# Designing an antibody Fv against CsgE

The target is the curli production assembly/transport component CsgE from the Burkholderia cepacia complex.

Target sequence: MTLAGRDFYTYFSQTWSEIPLSERYMVAIHERPSGRYGSLIWVEFQQKRVFQTFLPIARANVKAVAESAASISFQTVIQDDLSNLLFPDSDLAKDEI

Starting Fv: VH: EVQLVESGGGLVQPGGSLRLSCAASGLKIRLLSIRWVRQAPGKGLEWVSLIFSTGQTFYADSVKGRFIISRHNSKNILYLQMNSLRAEDTAVYFCAREDNDNILDVWGQGTAVTVSA VL: DIQLTQSPSFLSASVGDRVTITCRASQGISDELAWYQQKPGRAPKLLIYAAKKLHSGVPSRFSGSGSGTVFTLTISSLQPEDFATYYCQQTDLESPTFGQGTKLEIK

In silico complex, binder last:
Amino acid sequence: MTLAGRDFYTYFSQTWSEIPLSERYMVAIHERPSGRYGSLIWVEFQQKRVFQTFLPIARANVKAVAESAASISFQTVIQDDLSNLLFPDSDLAKDEI
Amino acid sequence: EVQLVESGGGLVQPGGSLRLSCAASGLKIRLLSIRWVRQAPGKGLEWVSLIFSTGQTFYADSVKGRFIISRHNSKNILYLQMNSLRAEDTAVYFCAREDNDNILDVWGQGTAVTVSA
Amino acid sequence: DIQLTQSPSFLSASVGDRVTITCRASQGISDELAWYQQKPGRAPKLLIYAAKKLHSGVPSRFSGSGSGTVFTLTISSLQPEDFATYYCQQTDLESPTFGQGTKLEIK
């Protein structure tokens, strides 16, 4: 993981831990180094990407991106969880809350 | 369900400017990653610009420096400001949601732009 | 950059026929391929993603196959409403390249 990727992970985790009920949802952070637009970072919940972005080149901008990513990721996970409660699939019969 | 509606297309002279709008409903635009894709008359599809849910922006080489994608989160509207327009920019312009699997699963109906003297 | 080449560019077929459209990538792209249907004057509509996964609401007569460099879209029994142009797309965040399209005409 790059220095910017480690910064992202740190700020994401801090913001995530401050969100009420976030502890119920386990997410993973992945980085793929080097592409046309820089490193790709994505957040995975239950083997599904719930957020992705390119890391800013300037490390000073990583904090704002990571905090936004945590908020967006949680909202996406919650939307998916609410959808499963209202319209459950056969493979997800159990309540996940 | 997310719905997208484009507007702002029209006839413009070469070198002119035009701003397209993409109004979103069903979800806050700040949660969406949206791509502009265009289609010249009788031709295939070409990506133009992308904005991530974080606000980070990207452009195809053919439009970089001339087009600016932006959004107004409280109005739930995405914009494409097109400057220094050329005849080859003539196309129907679509906005489309790009999901996290990088597929374009929701499309607007498009707005036509004609660049002609 | 990846180039996608579809074949044929034009296809004429009868209702009930089995139809196959091919998309060839200039380099390996794993399963990162989607298929779209576009009717005249309308926006494209997603059919298939991840090379073979059917999008919600798409009829089961549509199927996708392939991996790496060669991919196919198959319509098992052509219906009148399937008259359209079909596009493949590399589902790549940095370079979402589209094929040139295949126009399917019903005899």

Every structure and outcome here comes from computation, and none has been measured at the bench.

## The light chain and the target's Arg36 loop

Q: L:Glu94 (H: and L: mark the binder's heavy and light chains, numbered sequentially) hydrogen-bonds to the backbone of target Arg36 and rests against Arg36, Tyr37 and Phe54. What does the replacement glutamate 94 to isoleucine mean for binding?

A: Predicted binding is reduced, so the starting design remains the template, the best design so far. The variant has no reliable pose, perhaps because isoleucine's side chain cannot hydrogen-bond.

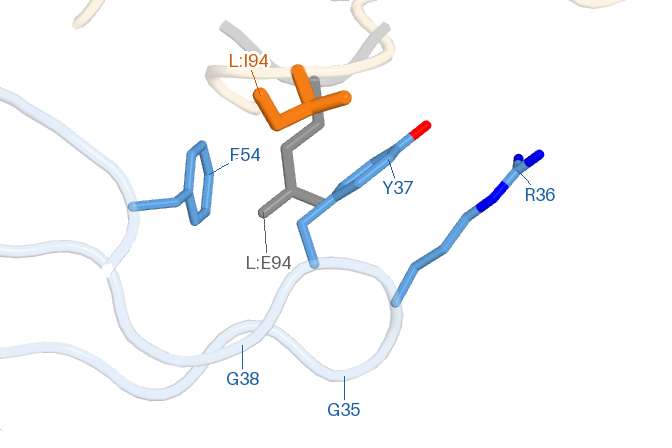
L:glutamate 94 to isoleucine, with the old side chain gray, the new one orange, and target residues including Arg36, Tyr37 and Phe54 blue. Dashes in these pictures mark polar contacts in a single prediction; the discussion ignores those that don't recur across predictions.

## The heavy chain across strand and helix

Q: H:Phe52 lies against Thr53 and Phe54 on a target strand. Should phenylalanine 52 to tryptophan bind worse than the template?

A: Yes, it is predicted to, and its placement is uncertain. The larger ring may crowd the strand.

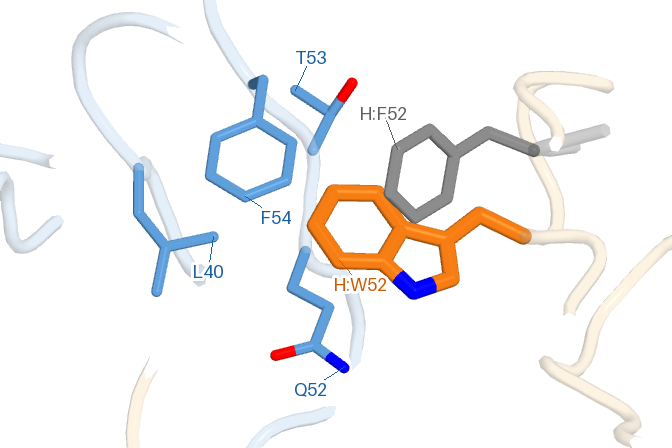
H:phenylalanine 52 to tryptophan, near target Leu40, Gln52, Thr53 and Phe54.

Q: H:Leu31 touches Ile72 and Gln75 on a target helix. How does leucine 31 to glutamate affect the favourability of binding?

A: Computed favourability goes down, with no dependable pose. Burying a charge beside Ile72 is probably costly.

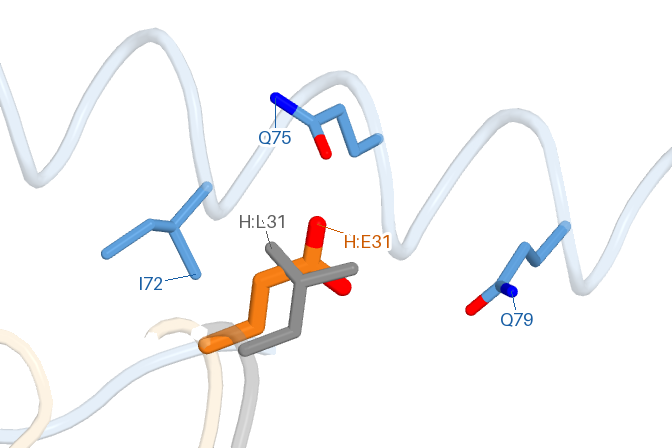
H:leucine 31 to glutamate, laid onto the earlier design's pose beside target Ile72, Gln75 and Gln79.

Q: Back at H:Phe52, against target Thr53 and Phe54, what follows from phenylalanine 52 to alanine?

A: Modelled binding is greatly reduced, and no convincing arrangement emerges. A lone methyl group likely leaves too much space unfilled.

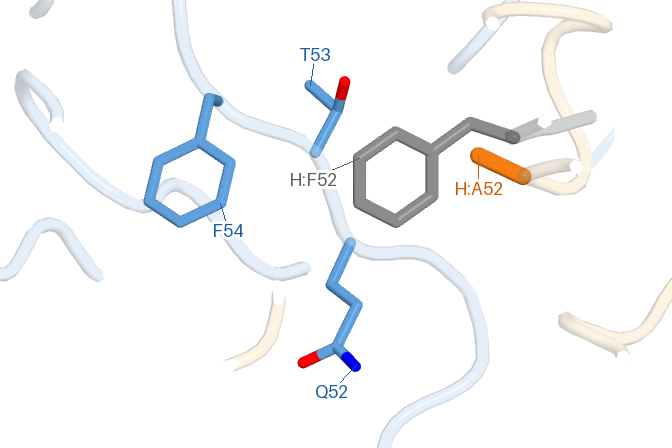
H:phenylalanine 52 to alanine, near target Gln52, Thr53 and Phe54.

Q: H:Asn102 hydrogen-bonds to target Gln52. Should asparagine 102 to leucine weaken binding?

A: Yes, weaker binding is expected. The pose is unresolved, but leucine lacks the amide that presumably suits this polar partner.

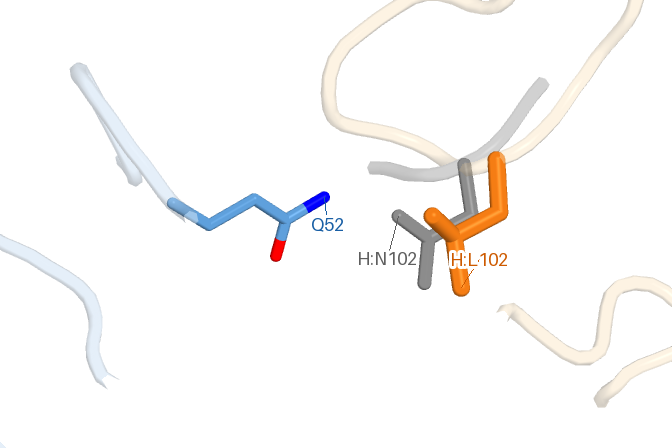
H:asparagine 102 to leucine, beside target Gln52.

Q: How does favourability respond to phenylalanine 52 to tyrosine, where H:Phe52 meets target Thr53 and Phe54?

A: It falls in the prediction, which settles on no trustworthy pose. The added hydroxyl may lack room or a partner.

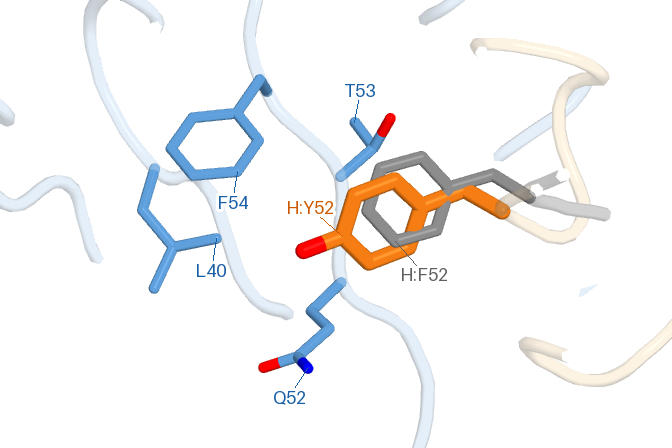
H:phenylalanine 52 to tyrosine, near target Leu40, Gln52, Thr53 and Phe54.

Q: H:Ser53 sits against target Ile72. What is the consequence of serine 53 to alanine?

A: Predicted binding is enhanced, and this becomes the template. H:Ala53 keeps the Ile72 contact, and shedding the hydroxyl probably suits that nonpolar neighbour.

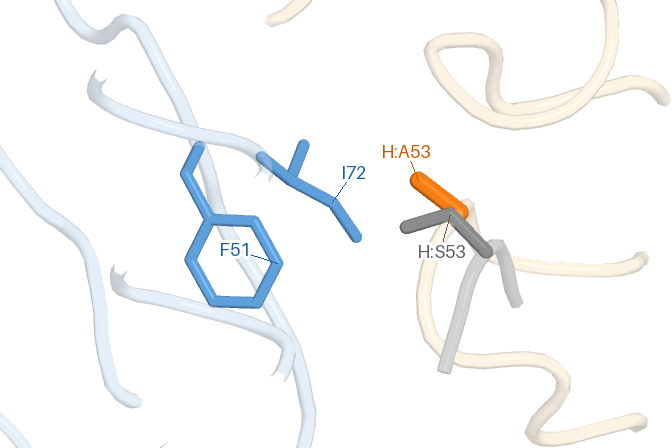
H:serine 53 to alanine, near target Phe51 and Ile72.

Q: With H:Leu31 leaning on target Ile72 and Gln75, should leucine 31 to alanine bind worse than the new template?

A: Yes, according to the prediction. H:Ala31 makes no lasting target contact, apparently being too short to reach the helix.

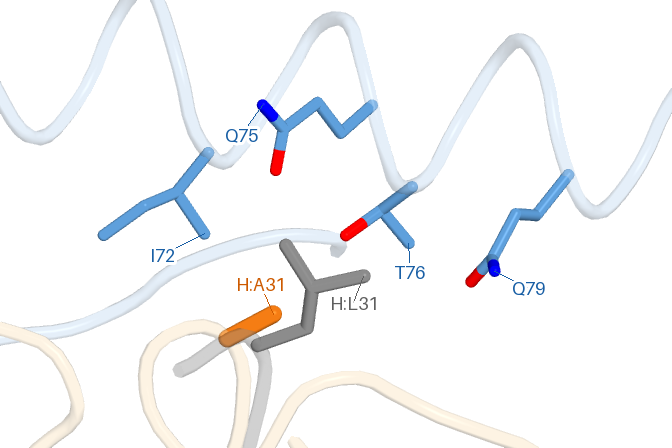
H:leucine 31 to alanine, near target Ile72, Gln75, Thr76 and Gln79.

Q: In this template H:Phe52 touches target Gln52 as well as Thr53 and Phe54. How does phenylalanine 52 to tyrosine affect favourability now?

A: Computed favourability drops sharply, again without a reliable pose. The hydroxyl seems unwelcome with either serine or alanine next door.

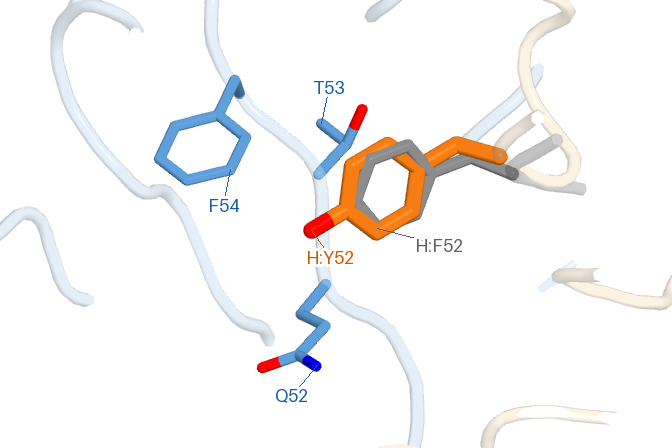
H:phenylalanine 52 to tyrosine, near target Gln52, Thr53 and Phe54.

Q: Starting from those same H:Phe52 contacts, what does phenylalanine 52 to methionine do?

A: It enhances modelled binding and joins the template. H:Met52 nestles against target Gln52 and Phe54, while H:Asn100 gains contact with target Phe51. A flexible nonpolar chain may fill this space more comfortably than a rigid ring.

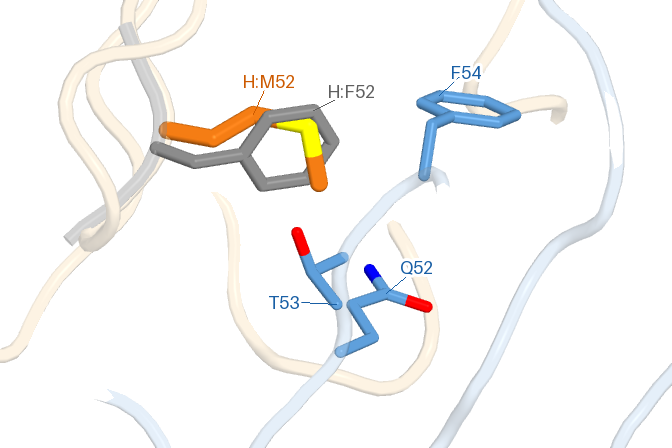
H:phenylalanine 52 to methionine, near target Gln52, Thr53 and Phe54.

Q: H:Thr54 contacts target Phe51. Should threonine 54 to valine bind worse?

A: No, it is predicted to bind better and is carried forward. H:Val54 touches both Phe51 and target Val65. Trading a hydroxyl for a methyl preserves the shape and likely matches this greasy patch better.

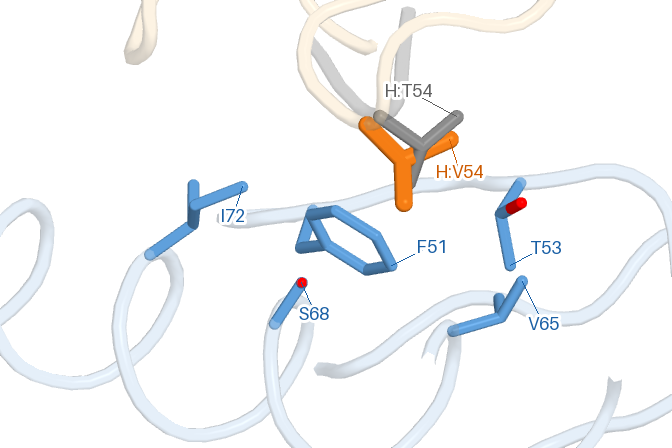
H:threonine 54 to valine, near target Phe51, Val65 and Ile72.

## Around target Arg32 and Phe51

Q: L:Glu94 now forms a salt bridge with target Arg32, alongside its bond to the Arg36 backbone and its contacts with Arg36, Tyr37 and Phe54. How does glutamate 94 to aspartate affect favourability?

A: Predicted favourability goes down. L:Asp94 keeps the packing and bonds to target Ser34, and L:Leu93 gains contact with target Gln52. However, the salt bridge and backbone bond disappear, probably because aspartate is one carbon shorter.

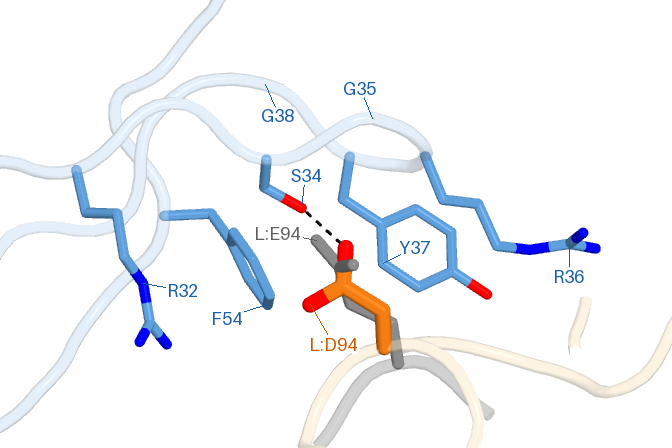
L:glutamate 94 to aspartate, near target Arg32, Ser34, Arg36, Tyr37 and Phe54.

Q: H:Val54 rests on target Phe51 and Val65. What comes of valine 54 to tyrosine?

A: Computed binding is greatly reduced. H:Tyr54 keeps Phe51 but trades Val65 for target Ser68 and Ile72, while H:Ala53 loses Ile72 and H:Asn100 loses Phe51. The bulky ring seems to push other binder residues off the target.

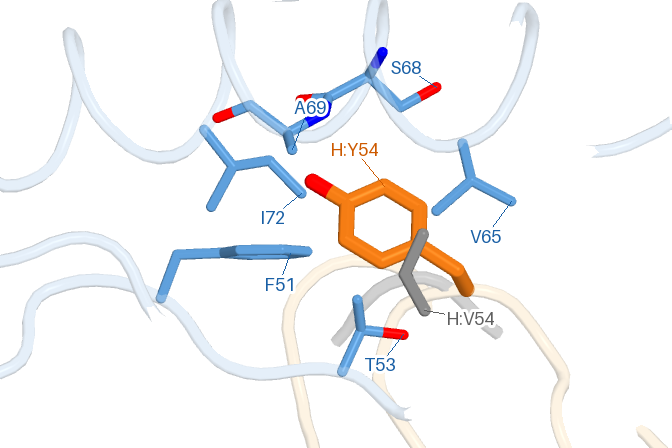
H:valine 54 to tyrosine, near target Phe51, Val65, Ser68 and Ile72.

## The rim and neighbouring loops

Q: H:Leu27 only grazes target Gln79. Should leucine 27 to tyrosine weaken binding?

A: No, stronger binding is expected, and the template takes the replacement. H:Tyr27 has no persistent target contact, but H:Arg30 now hydrogen-bonds to target Ser71 and lies against Ile72. The benefit may be indirect, through a shift in the binder's loop.

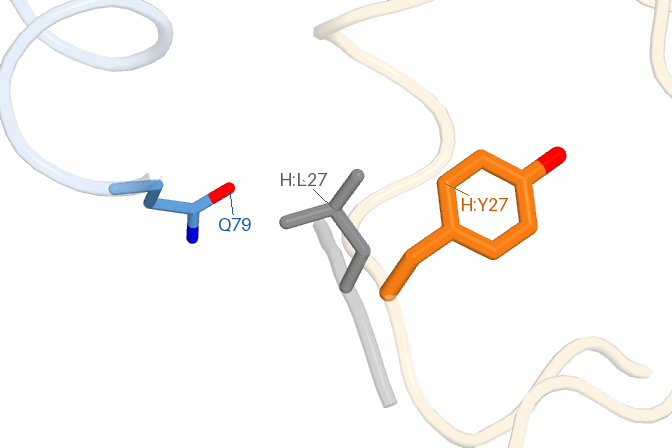
H:leucine 27 to tyrosine, with target Gln79.

Q: L:Ser95 brushes target Arg36. How does serine 95 to proline affect favourability?

A: Modelled favourability falls steeply. L:Pro95 presses on Arg36, H:Tyr27 reaches target Gln79, and target Arg32 gains a salt bridge to L:Glu32 and a bond to the L:Thr91 backbone. Meanwhile H:Arg30 loses target Ser71 and Ile72, and H:Gln56 stops packing against target Phe54. Rigid proline may shift the whole fit, though the contacts alone do not explain so large a drop.

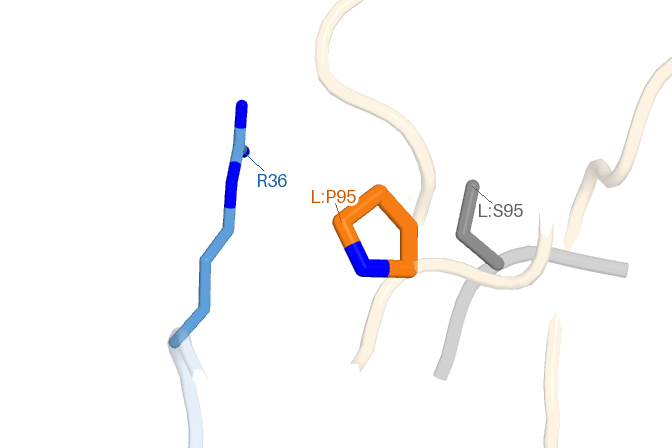
L:serine 95 to proline, beside target Arg36.

Q: H:Asp101 scarcely reaches target Arg49. What does aspartate 101 to asparagine mean for binding?

A: Predicted binding is essentially unaltered, so the template stays. H:Asn101 is just as marginal a contact, suggesting that the charge contributes little here.

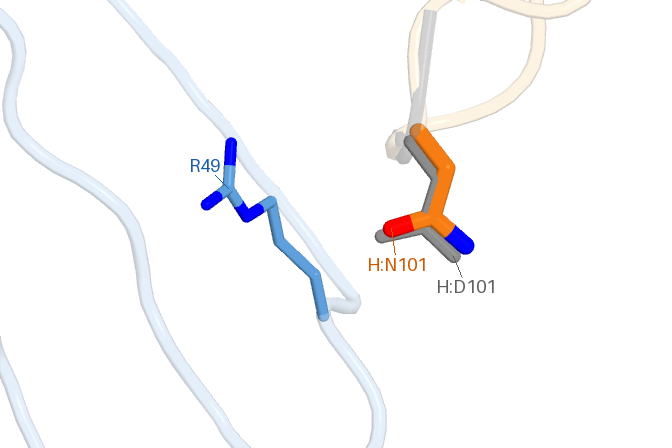
H:aspartate 101 to asparagine, beside target Arg49.

Q: L:Glu94 still engages target Arg32, Arg36, Tyr37 and Phe54. In this round, with H:Tyr27 present, should glutamate 94 to aspartate bind worse?

A: Yes, the prediction is again worse. L:Asp94 retains only its packing against Arg36 and Phe54, and H:Arg30 loses its bond to target Ser71. Matching charge apparently cannot make up for shorter reach.

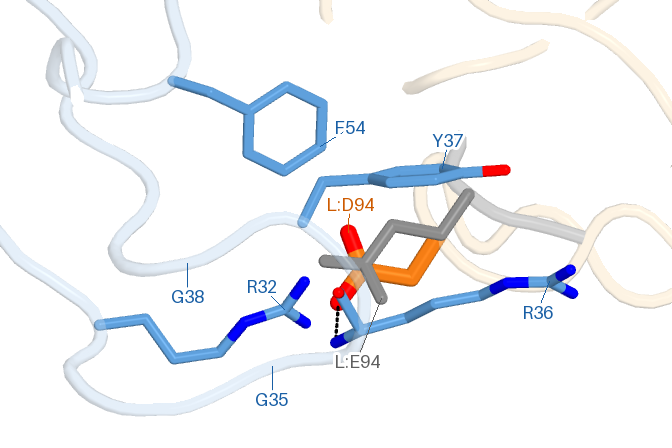
L:glutamate 94 to aspartate, near target Arg32, Arg36, Tyr37 and Phe54.

## The whole interface

The best design carries four heavy-chain replacements: leucine 27 to tyrosine, phenylalanine 52 to methionine, serine 53 to alanine and threonine 54 to valine. It is predicted to bind far better than the start, with a confidently modelled interface.

Final Fv: VH: EVQLVESGGGLVQPGGSLRLSCAASGYKIRLLSIRWVRQAPGKGLEWVSLIMAVGQTFYADSVKGRFIISRHNSKNILYLQMNSLRAEDTAVYFCAREDNDNILDVWGQGTAVTVSA VL: DIQLTQSPSFLSASVGDRVTITCRASQGISDELAWYQQKPGRAPKLLIYAAKKLHSGVPSRFSGSGSGTVFTLTISSLQPEDFATYYCQQTDLESPTFGQGTKLEIK

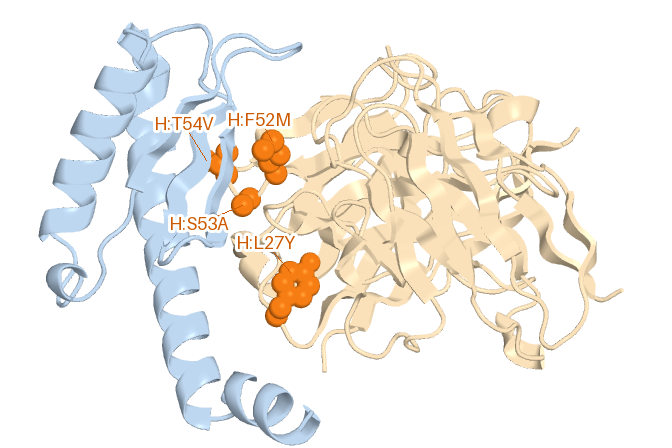
The final complex, with the target pale blue, the binder pale orange and the side chains that differ from the start as orange spheres.

The predictions favour nonpolar side chains of fitting size across the target's strand and helix: H:Met52 against Gln52, Thr53 and Phe54, H:Val54 against Phe51 and Val65, and H:Ala53 and H:Leu31 against Ile72. H:Tyr27 appears to help indirectly.

Among polar contacts, they favour the long, acidic L:Glu94 for target Arg32 and the Arg36 backbone, and the amide of H:Asn102 for target Gln52. H:Arg30, H:Gln56, H:Phe58, H:Asp61, H:Asn100 and L:Leu93 also form the modelled interface, but no round tests alternatives there.

The predictions disfavour tryptophan, tyrosine or alanine in place of H:Met52, a bulky ring in place of H:Val54, and proline in place of L:Ser95. They also argue against making H:Leu31 small or acidic, shortening L:Glu94, or exchanging either L:Glu94 or H:Asn102 for a hydrocarbon side chain.